# Tuning a nanobody against a DUF4440 domain-containing protein

The starting design is a 115-residue nanobody that sits across a helix and neighboring strands of its target, a DUF4440 domain-containing protein.

Target: MKVTDPKNLNKHFNELFRADDLDGMMALYESSAVLCLASGHVLNGSEQIREQMKTLLALRGELTSEHLSCVQRDDLAMLHAKWQFKGSDSAGNAIDIGGYSSKLAKKGEDGAWRYVMDLPVAFRP

Starting nanobody: QVQLQESGGGLVQPGGSLRLSCAASGSLFIFYGMGWYRQPPGKQREWVATIYHSGSTYYADSVKGRFAISRDNAKNTVYLQMNDLKPEDTAVYYCNAWLFVLESWGQGTQVTVSS

A model of the two together, with the target as the first chain:
Amino acid sequence: MKVTDPKNLNKHFNELFRADDLDGMMALYESSAVLCLASGHVLNGSEQIREQMKTLLALRGELTSEHLSCVQRDDLAMLHAKWQFKGSDSAGNAIDIGGYSSKLAKKGEDGAWRYVMDLPVAFRP
Amino acid sequence: QVQLQESGGGLVQPGGSLRLSCAASGSLFIFYGMGWYRQPPGKQREWVATIYHSGSTYYADSVKGRFAISRDNAKNTVYLQMNDLKPEDTAVYYCNAWLFVLESWGQGTQVTVSS
């Protein structure tokens, strides 16, 4: 999948998530991308980000997102979205959380936009 | 959300070994990524090691080859085996866990490496 308009990155990600398409989801990330949690913990590179995405898929979760803004300058775009995730394990233990994300995307030489940084933050209760 | 309790710290001579344990209580433990951080005296907390649900492990360069992280999902416990300890390993060691954006931290256990 080649994403030529960065505003469509989150939409494609969500479609791939609903389709349980881990390889497709990871293709939207650069290999050196990072995902940073609020504490400063970093999932470094697409391999570690893949571990997180496998976990979210394993929870049989429903992820939704609402586009808030996309600010583009040259080959960089900053995406902001509001998201909700609901999931559970086979024993019925559940997670139901929402938050915001800020993602930096970069346009590659092939004209495709990919995530390079992903900063999800949970709502505080 | 999980609650975490570390144990196994203490005083050890240079070149010695210790094994830290981190017991977790709560649901969904097997899905959590687990890790160890440490805070040396007068310094900021720094990352040490991470283990994912899959069993994949990652280490800071300063401990690679000397420390090993492992998990026992049946006991809801993660371990840090620390070998060839050096004075610069002296720190309060914290266990942490995360599931997506949810994060939990233990209270810490002191490791002191001195002769």
């Amino acid at each position: 999948m080649k994403v030529t308009d960065p505003k469509n990155l989150n939409k494609h990600f969500n479609e791939l998530f609903r389709a349980d398409d881990l390889d497709g989801m990871m293709a939207l990330y650069e290999s050196s991308a990072v995902l940073c949690l609020a504490s400063g913990h970093v999932l470094n590179g697409s391999e570690q980000i893949r571990e997180q995405m496998k976990t979210l898929l394993a929870l049989r979760g429903e992820l939704t997102s609402e586009h808030l803004s996309c600010v583009q300058r040259d080959d960089l775009a900053m995406l902001h979205a509001k998201w909700q995730f609901k999931g559970s394990d086979s024993a019925g233990n559940a997670i139901d959380i929402g938050g915001y994300s800020s993602k930096l995307a970069k346009k590659g030489e092939d004209g495709a936009w990919r995530y390079v940084m992903d900063l999800p933050v949970a709502f505080r209760p | 959300q999980v609650q975490l309790q570390e144990s196994g710290g203490g005083l050890v001579q240079p070149g010695g070994s210790l094994r830290l344990s981190c017991a977790a209580s709560g649901s969904l433990f097997i899905f959590y990524g687990m890790g160890w951080y440490r805070q040396p005296p007068g310094k900021q907390r720094e990352w040490v090691a991470t283990i994912y649900h899959s069993g994949s492990t990652y280490y800071a360069d300063s401990v690679k080859g000397r420390f090993a992280i492992s998990r026992d999902n049946a006991k809801n416990t993660v371990y840090l085996q620390m070998n060839d300890l050096k004075p610069e390993d002296t720190a309060v060691y914290y266990c942490n866990a995360w599931l997506f954006v949810l994060e939990s931290w233990g209270q810490g256990t002191q490791v002191t490496v001195s002769s």

Nothing here is measured: structures and binding effects alike are computational predictions. Numbering is sequential along each chain, with no antibody scheme, and residues are the nanobody's unless marked as the target's.

Among the nanobody's binding loops, CDR1 lies near target D89 and N93, while CDR2 faces the helix carrying target Q48 and E51. CDR3 covers a largely hydrophobic surface that includes target L37, W83 and I97. Each round mutates the template, meaning the best design so far, and is compared with it.

## Round 1

How does L28H/T50D/S54R/L99S affect binding strength?

Prediction: Binding weakens sharply.

In the template, L28 rests against target D89 and N93, T50 grazes target H41, S54 hydrogen-bonds to target E51, and L99 meets target L59 and I95. Making both leucines polar may cost hydrophobic contact, but the variant cannot be placed reliably, so the cause stays open.

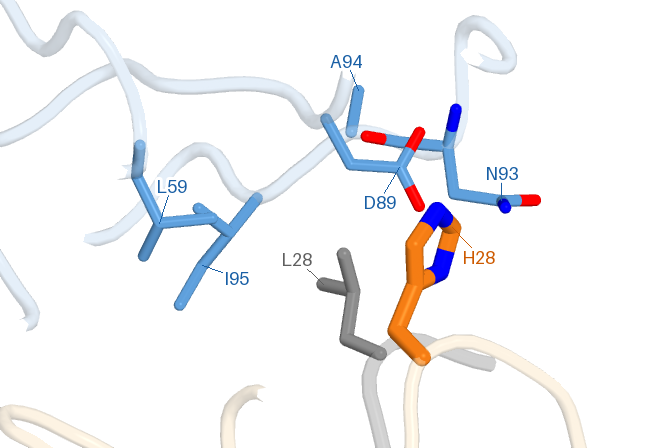
L28H overlaid on the earlier design's pose, with the old side chain gray, the new one orange, and target residues including D89 and N93 blue. Dashes in these pictures mark polar contacts in a single prediction; some don't hold up in repeat predictions, and the text doesn't count them.

## Round 2

Would S27L/L28Y/S56G/V101I make the nanobody bind any differently?

Prediction: Yes, far more weakly.

Positions 27 and 28 both lose target N93, though Y28 keeps target D89. Glycine removes the S56 hydroxyl that bonds to target E51. I101 stays on target W83 but trades target P120 and A122 for I97 and V121. With losses spread across the loops, no single mutation can be blamed.

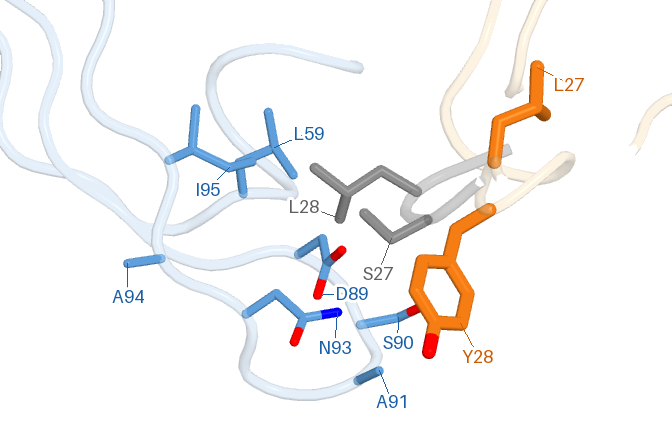
L28Y and S27L near target D89, S90 and N93.

## Round 3

Suppose S27R/L99F were present. Would the nanobody become a poorer binder?

Prediction: Yes, a much poorer one.

R27 replaces contact with target N93 by a salt bridge to target D89. F99 keeps target L59 but touches target T55 instead of I95. Nearby, L28, F31 and L102 lose some of their packing, suggesting that the bulkier pair disturbs more than the salt bridge repays.

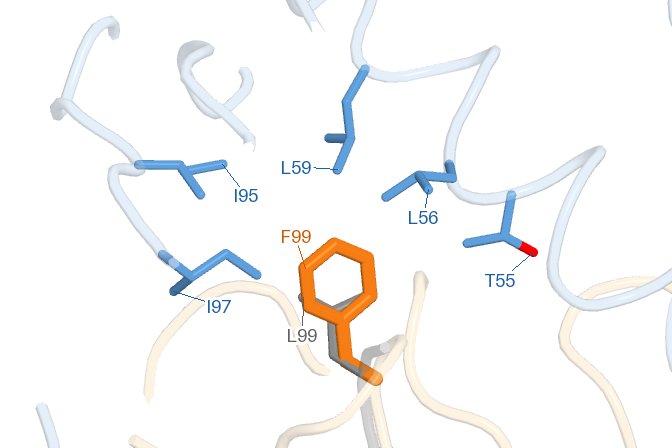
L99F among target T55, L59 and I95.

## Round 4

How does the Y58F/L102R variant fare against the target?

Prediction: About as well as the template.

Without its hydroxyl, the ring at 58 keeps target Q48 and adds E47. R102 holds on to target I97 but lets go of I95. Elsewhere, W98 gains a hydrogen bond to target Q52 while F100 loses target L56. The changes seem to balance, and the template is unchanged.

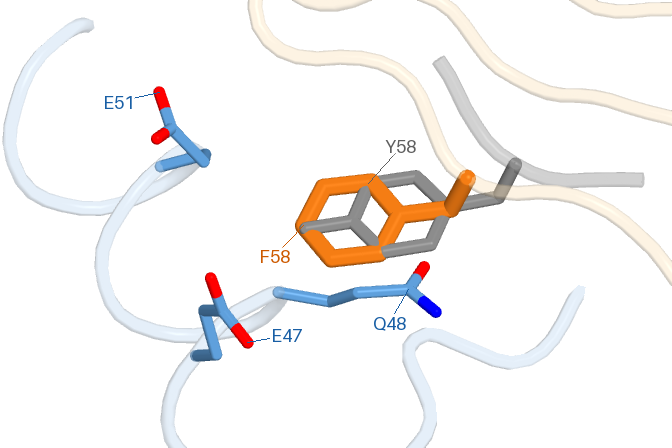
Y58F beside target E47, Q48 and E51.

## Round 5

Does Y52D/Y58L/F100Y/L102F compromise recognition of the target?

Prediction: Yes, severely.

The template's Y52 and Y58 lie on target Q48, with Y52 also against target E51, while F100 and L102 share target I97. No dependable pose emerges for the variant. Removing both CDR2 rings and putting an acid near target E51 is one plausible source of trouble.

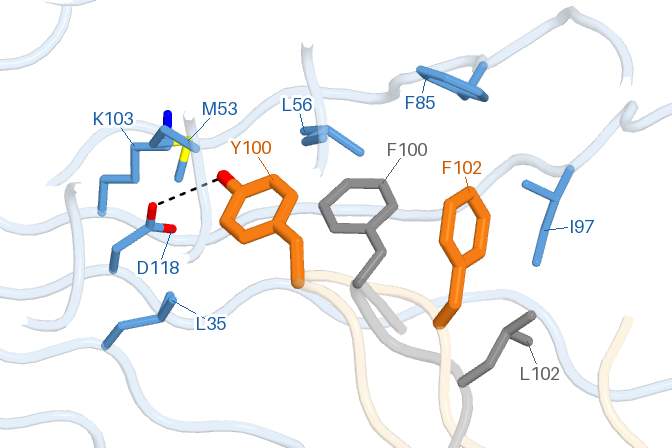
F100Y and L102F with target L56, F85 and I97.

## Round 6

What does W98Y/L99W/F100A/L102F do to binding strength?

Prediction: It falls steeply.

These mutations reshape much of CDR3. Originally, W98 touches target L37 and H41, and the other three cover hydrophobic target residues including L56, L59, W83 and I97. The loop may no longer fit, but the variant's placement is too uncertain to say.

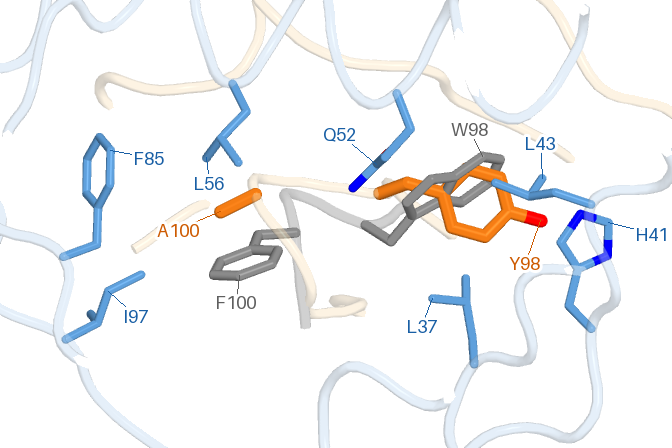
F100A and W98Y with target L37, H41, L56 and F85.

## Round 7

Would F31D/Y52F/H53P/Y58F change how the nanobody binds?

Prediction: Yes, it binds more strongly.

D31 gives up the old ring's packing around target T55 and L59 and hydrogen-bonds to the side chain and backbone of target S90, despite the like charge of target D89 nearby. F52 loses tyrosine's hydrogen bond to target Q48 but extends its packing to target L43 and Q52. F58 adds target E47 and E51, while P53, like the histidine before it, only brushes target T55.

Broader ring contact and the new hydrogen bonds may explain the gain, though no mutation is isolated. All four enter the template.

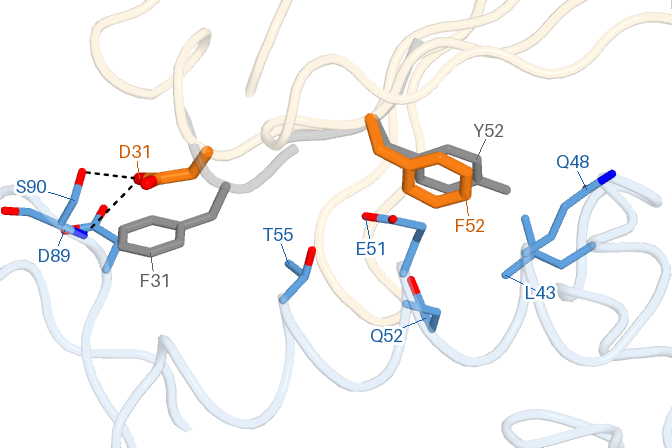
F31D and Y52F with target L43, Q48, E51, D89 and S90.

## Round 8

With D31K/F52Y/S56E/N96S in place, would this be a poorer binder?

Prediction: Yes, by a wide margin.

Lysine looks like a natural partner for target D89, yet K31 merely leans on target S90, losing aspartate's hydrogen bonds. Y52 bonds to the backbone of target Q48 but leaves target L43 and Q52. E56 replaces a hydrogen bond to target E51 with a potentially repulsive charge, and S96 loses asparagine's bond to target H41.

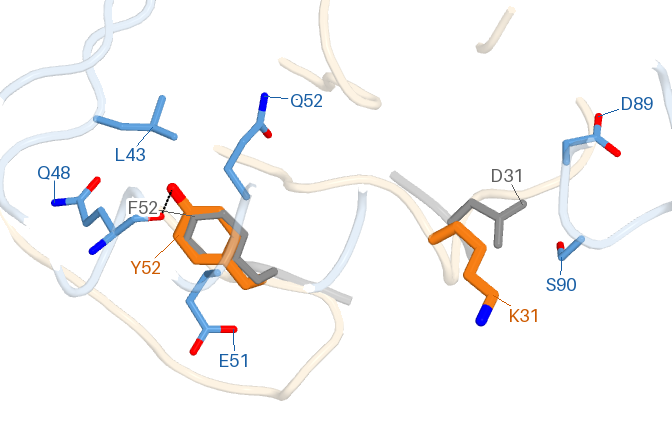
F52Y and D31K near target Q48, E51, D89 and S90.

## Round 9

How does F52M/F58L compare with the template?

Prediction: It fares much worse.

Together, the phenylalanines cover target L43, E47, Q48, E51 and Q52. M52 retains only target E51, and L58 only target Q48. Both replacements are hydrophobic, which suggests that shape matters here: flat rings can lie broadly against the carbon stems of glutamate and glutamine.

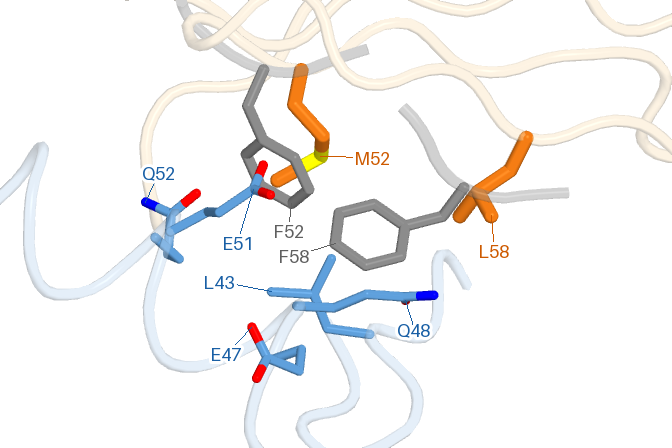
F52M and F58L facing target L43, E47, Q48, E51 and Q52.

## Round 10

Does F52S/W98R impair recognition?

Prediction: Yes, greatly.

S52 exchanges the ring's broad packing for a hydrogen bond to target E51, while S56 loses its own bond there. R98 still reaches target L37, but lacks tryptophan's packing against target H41 and L43 and its hydrogen bond to target Q52. Losing both aromatic surfaces probably leaves this patch poorly covered.

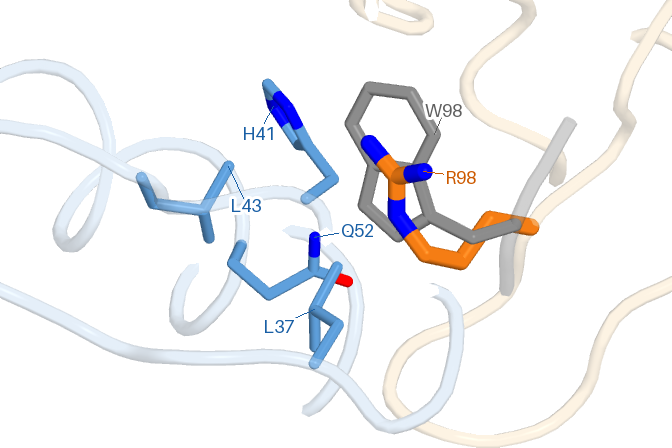
W98R among target L37, H41, L43 and Q52.

## Round 11

What is the impact of F52L/S54H/S56V/N96Q on binding strength?

Prediction: A large decrease.

The mutations replace the ring against the target helix, both serines that bond to target E51, and the asparagine that bonds to target H41. Valine cannot supply a side-chain hydrogen bond, and histidine and glutamine have different reaches. Without a trustworthy pose, however, the new contacts are unknown.

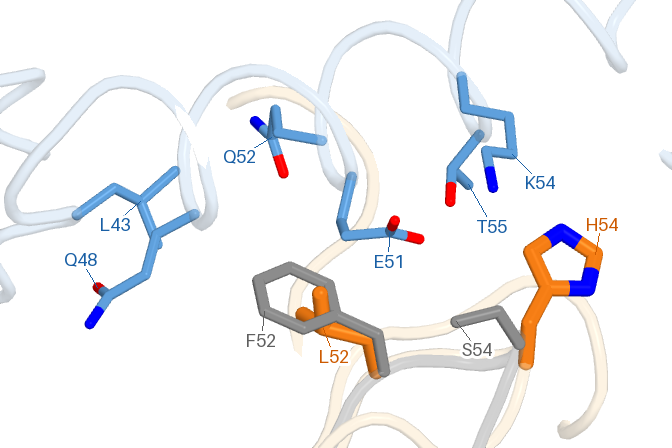
F52L and S54H near target Q48, E51 and K54.

## Round 12

Would D31N/S54N/S56Y/E103Y leave binding any different?

Prediction: Yes, much weaker.

N31 touches target L59 instead of bonding to target S90. N54 preserves the hydrogen bond to target E51, whereas Y56 only rests against it. Y103 contacts target A38 and S39 without glutamate's hydrogen bonds. The likely cost is polar bonding lost at several sites together.

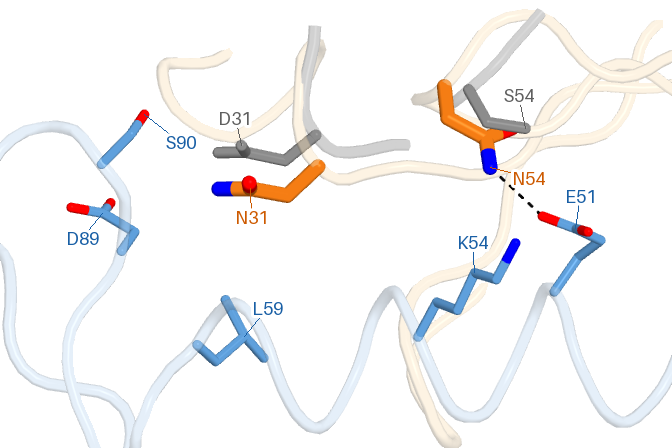
D31N and S54N with target E51, L59 and S90.

## Round 13

Suppose the nanobody carried T50Q/V101I. Would it bind more poorly?

Prediction: No, about as well as before.

Where T50 only skims target H41, the longer Q50 hydrogen-bonds to target Q48. I101 keeps valine's contacts with target W83, P120 and V121 and adds target I97. The contacts do not explain why these additions bring no benefit, and neither mutation is carried forward.

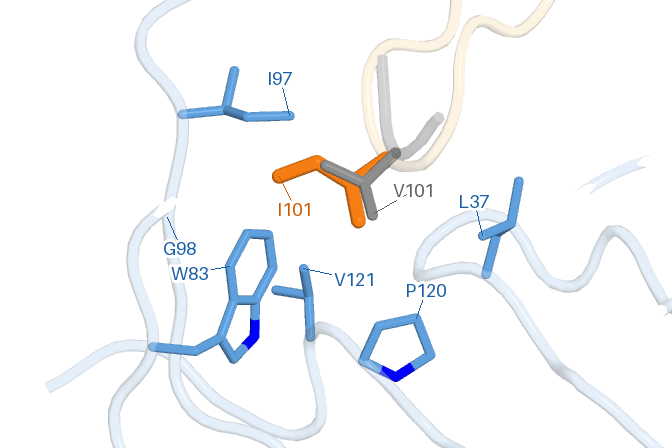
V101I among target W83, I97, P120 and V121.

## Round 14

How does D31V/F52Y/F58L/F100Y fare relative to the template?

Prediction: Far worse.

V31 trades the hydrogen bonds to target S90 for contact with target L59. Packing shrinks to target E51 for Y52 and target Q48 for L58. Y100 keeps target L56 and W83 and reaches P120, but loses target I97 and its own backbone's bond to target Q52. Any of these could contribute.

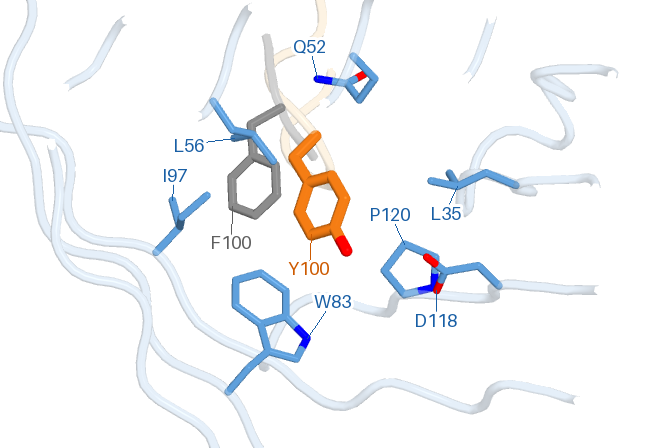
F100Y with target Q52, L56, W83 and P120.

## Round 15

Does F100A/L102R compromise recognition?

Prediction: No, recognition improves.

A100 gives up the ring's contacts with target L56, W83 and I97, while its backbone still bonds to target Q52. R102 lies against target I97, as the leucine does. These contacts do not account for the gain. F100A also appears in round 6's steep loss and L102R in round 4's tie, so context seems to matter, and neither earns sole credit. Both join the template.

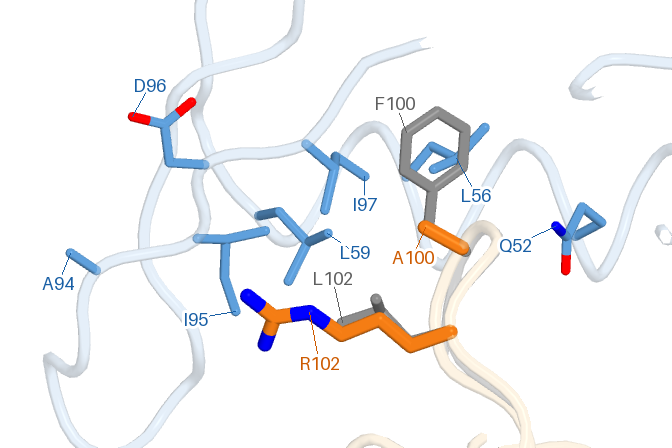
F100A and L102R near target Q52, L56, I95 and I97.

## Round 16

How does V101M/R102Y affect binding strength?

Prediction: Binding weakens.

M101 keeps target W83, P120 and V121 but loses I97, which Y102 touches just as the arginine does. F52 gains target Q52, while W98 loses target L43. Flexible methionine may fit less snugly than branched valine, though the change at 102 could also be responsible. The template stays as it is.

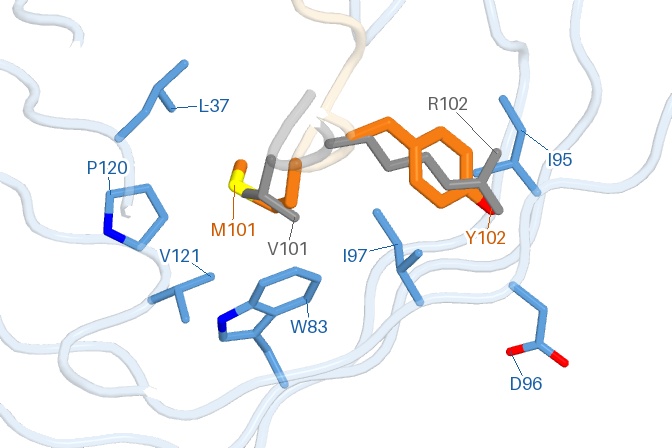
V101M and R102Y with target W83, I97, P120 and V121.

## The resulting design

The best design overall comes from round 15. It carries F31D/Y52F/H53P/Y58F/F100A/L102R and is predicted to bind better than the start, with a confidently modelled interface.

Final nanobody: QVQLQESGGGLVQPGGSLRLSCAASGSLFIDYGMGWYRQPPGKQREWVATIFPSGSTFYADSVKGRFAISRDNAKNTVYLQMNDLKPEDTAVYYCNAWLAVRESWGQGTQVTVSS

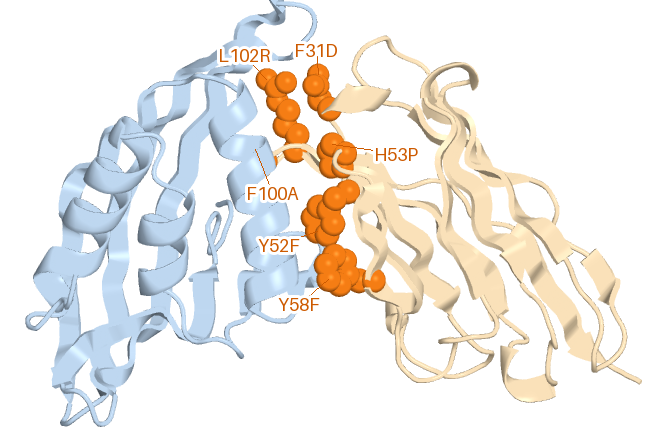
The whole final complex, with the target pale blue, the nanobody pale orange, and side chains that differ from the start as orange spheres.

## What this target wants from a binder

The predictions favor aromatic packing bordered by hydrogen bonds. Phenylalanines at 52 and 58 cover the helix around target Q48 and E51, and W98 spans target L37, H41 and L43. Around them, small hydroxyl side chains at 54 and 56 bond to target E51, D31 to target S90, and E103 to target A38 and S39. Framework residues Y37, R45 and W105, never varied here, add bonds along target S39 to V42.

In CDR3, the favored arrangement has leucine at 99 against target L59 and a branched hydrophobic residue at 101 against target W83 and I97. Position 100 can bond through its backbone and needs no ring, at least when alanine there is paired with arginine at 102.

The predictions discourage removing the rings at 52, 58 and 98, placing acids beside target E51, and giving up the hydrogen bonds at 31, 56 or 103. Because every round changes several residues, these preferences are inferred from combinations, and a new contact alone is no guarantee of stronger predicted binding.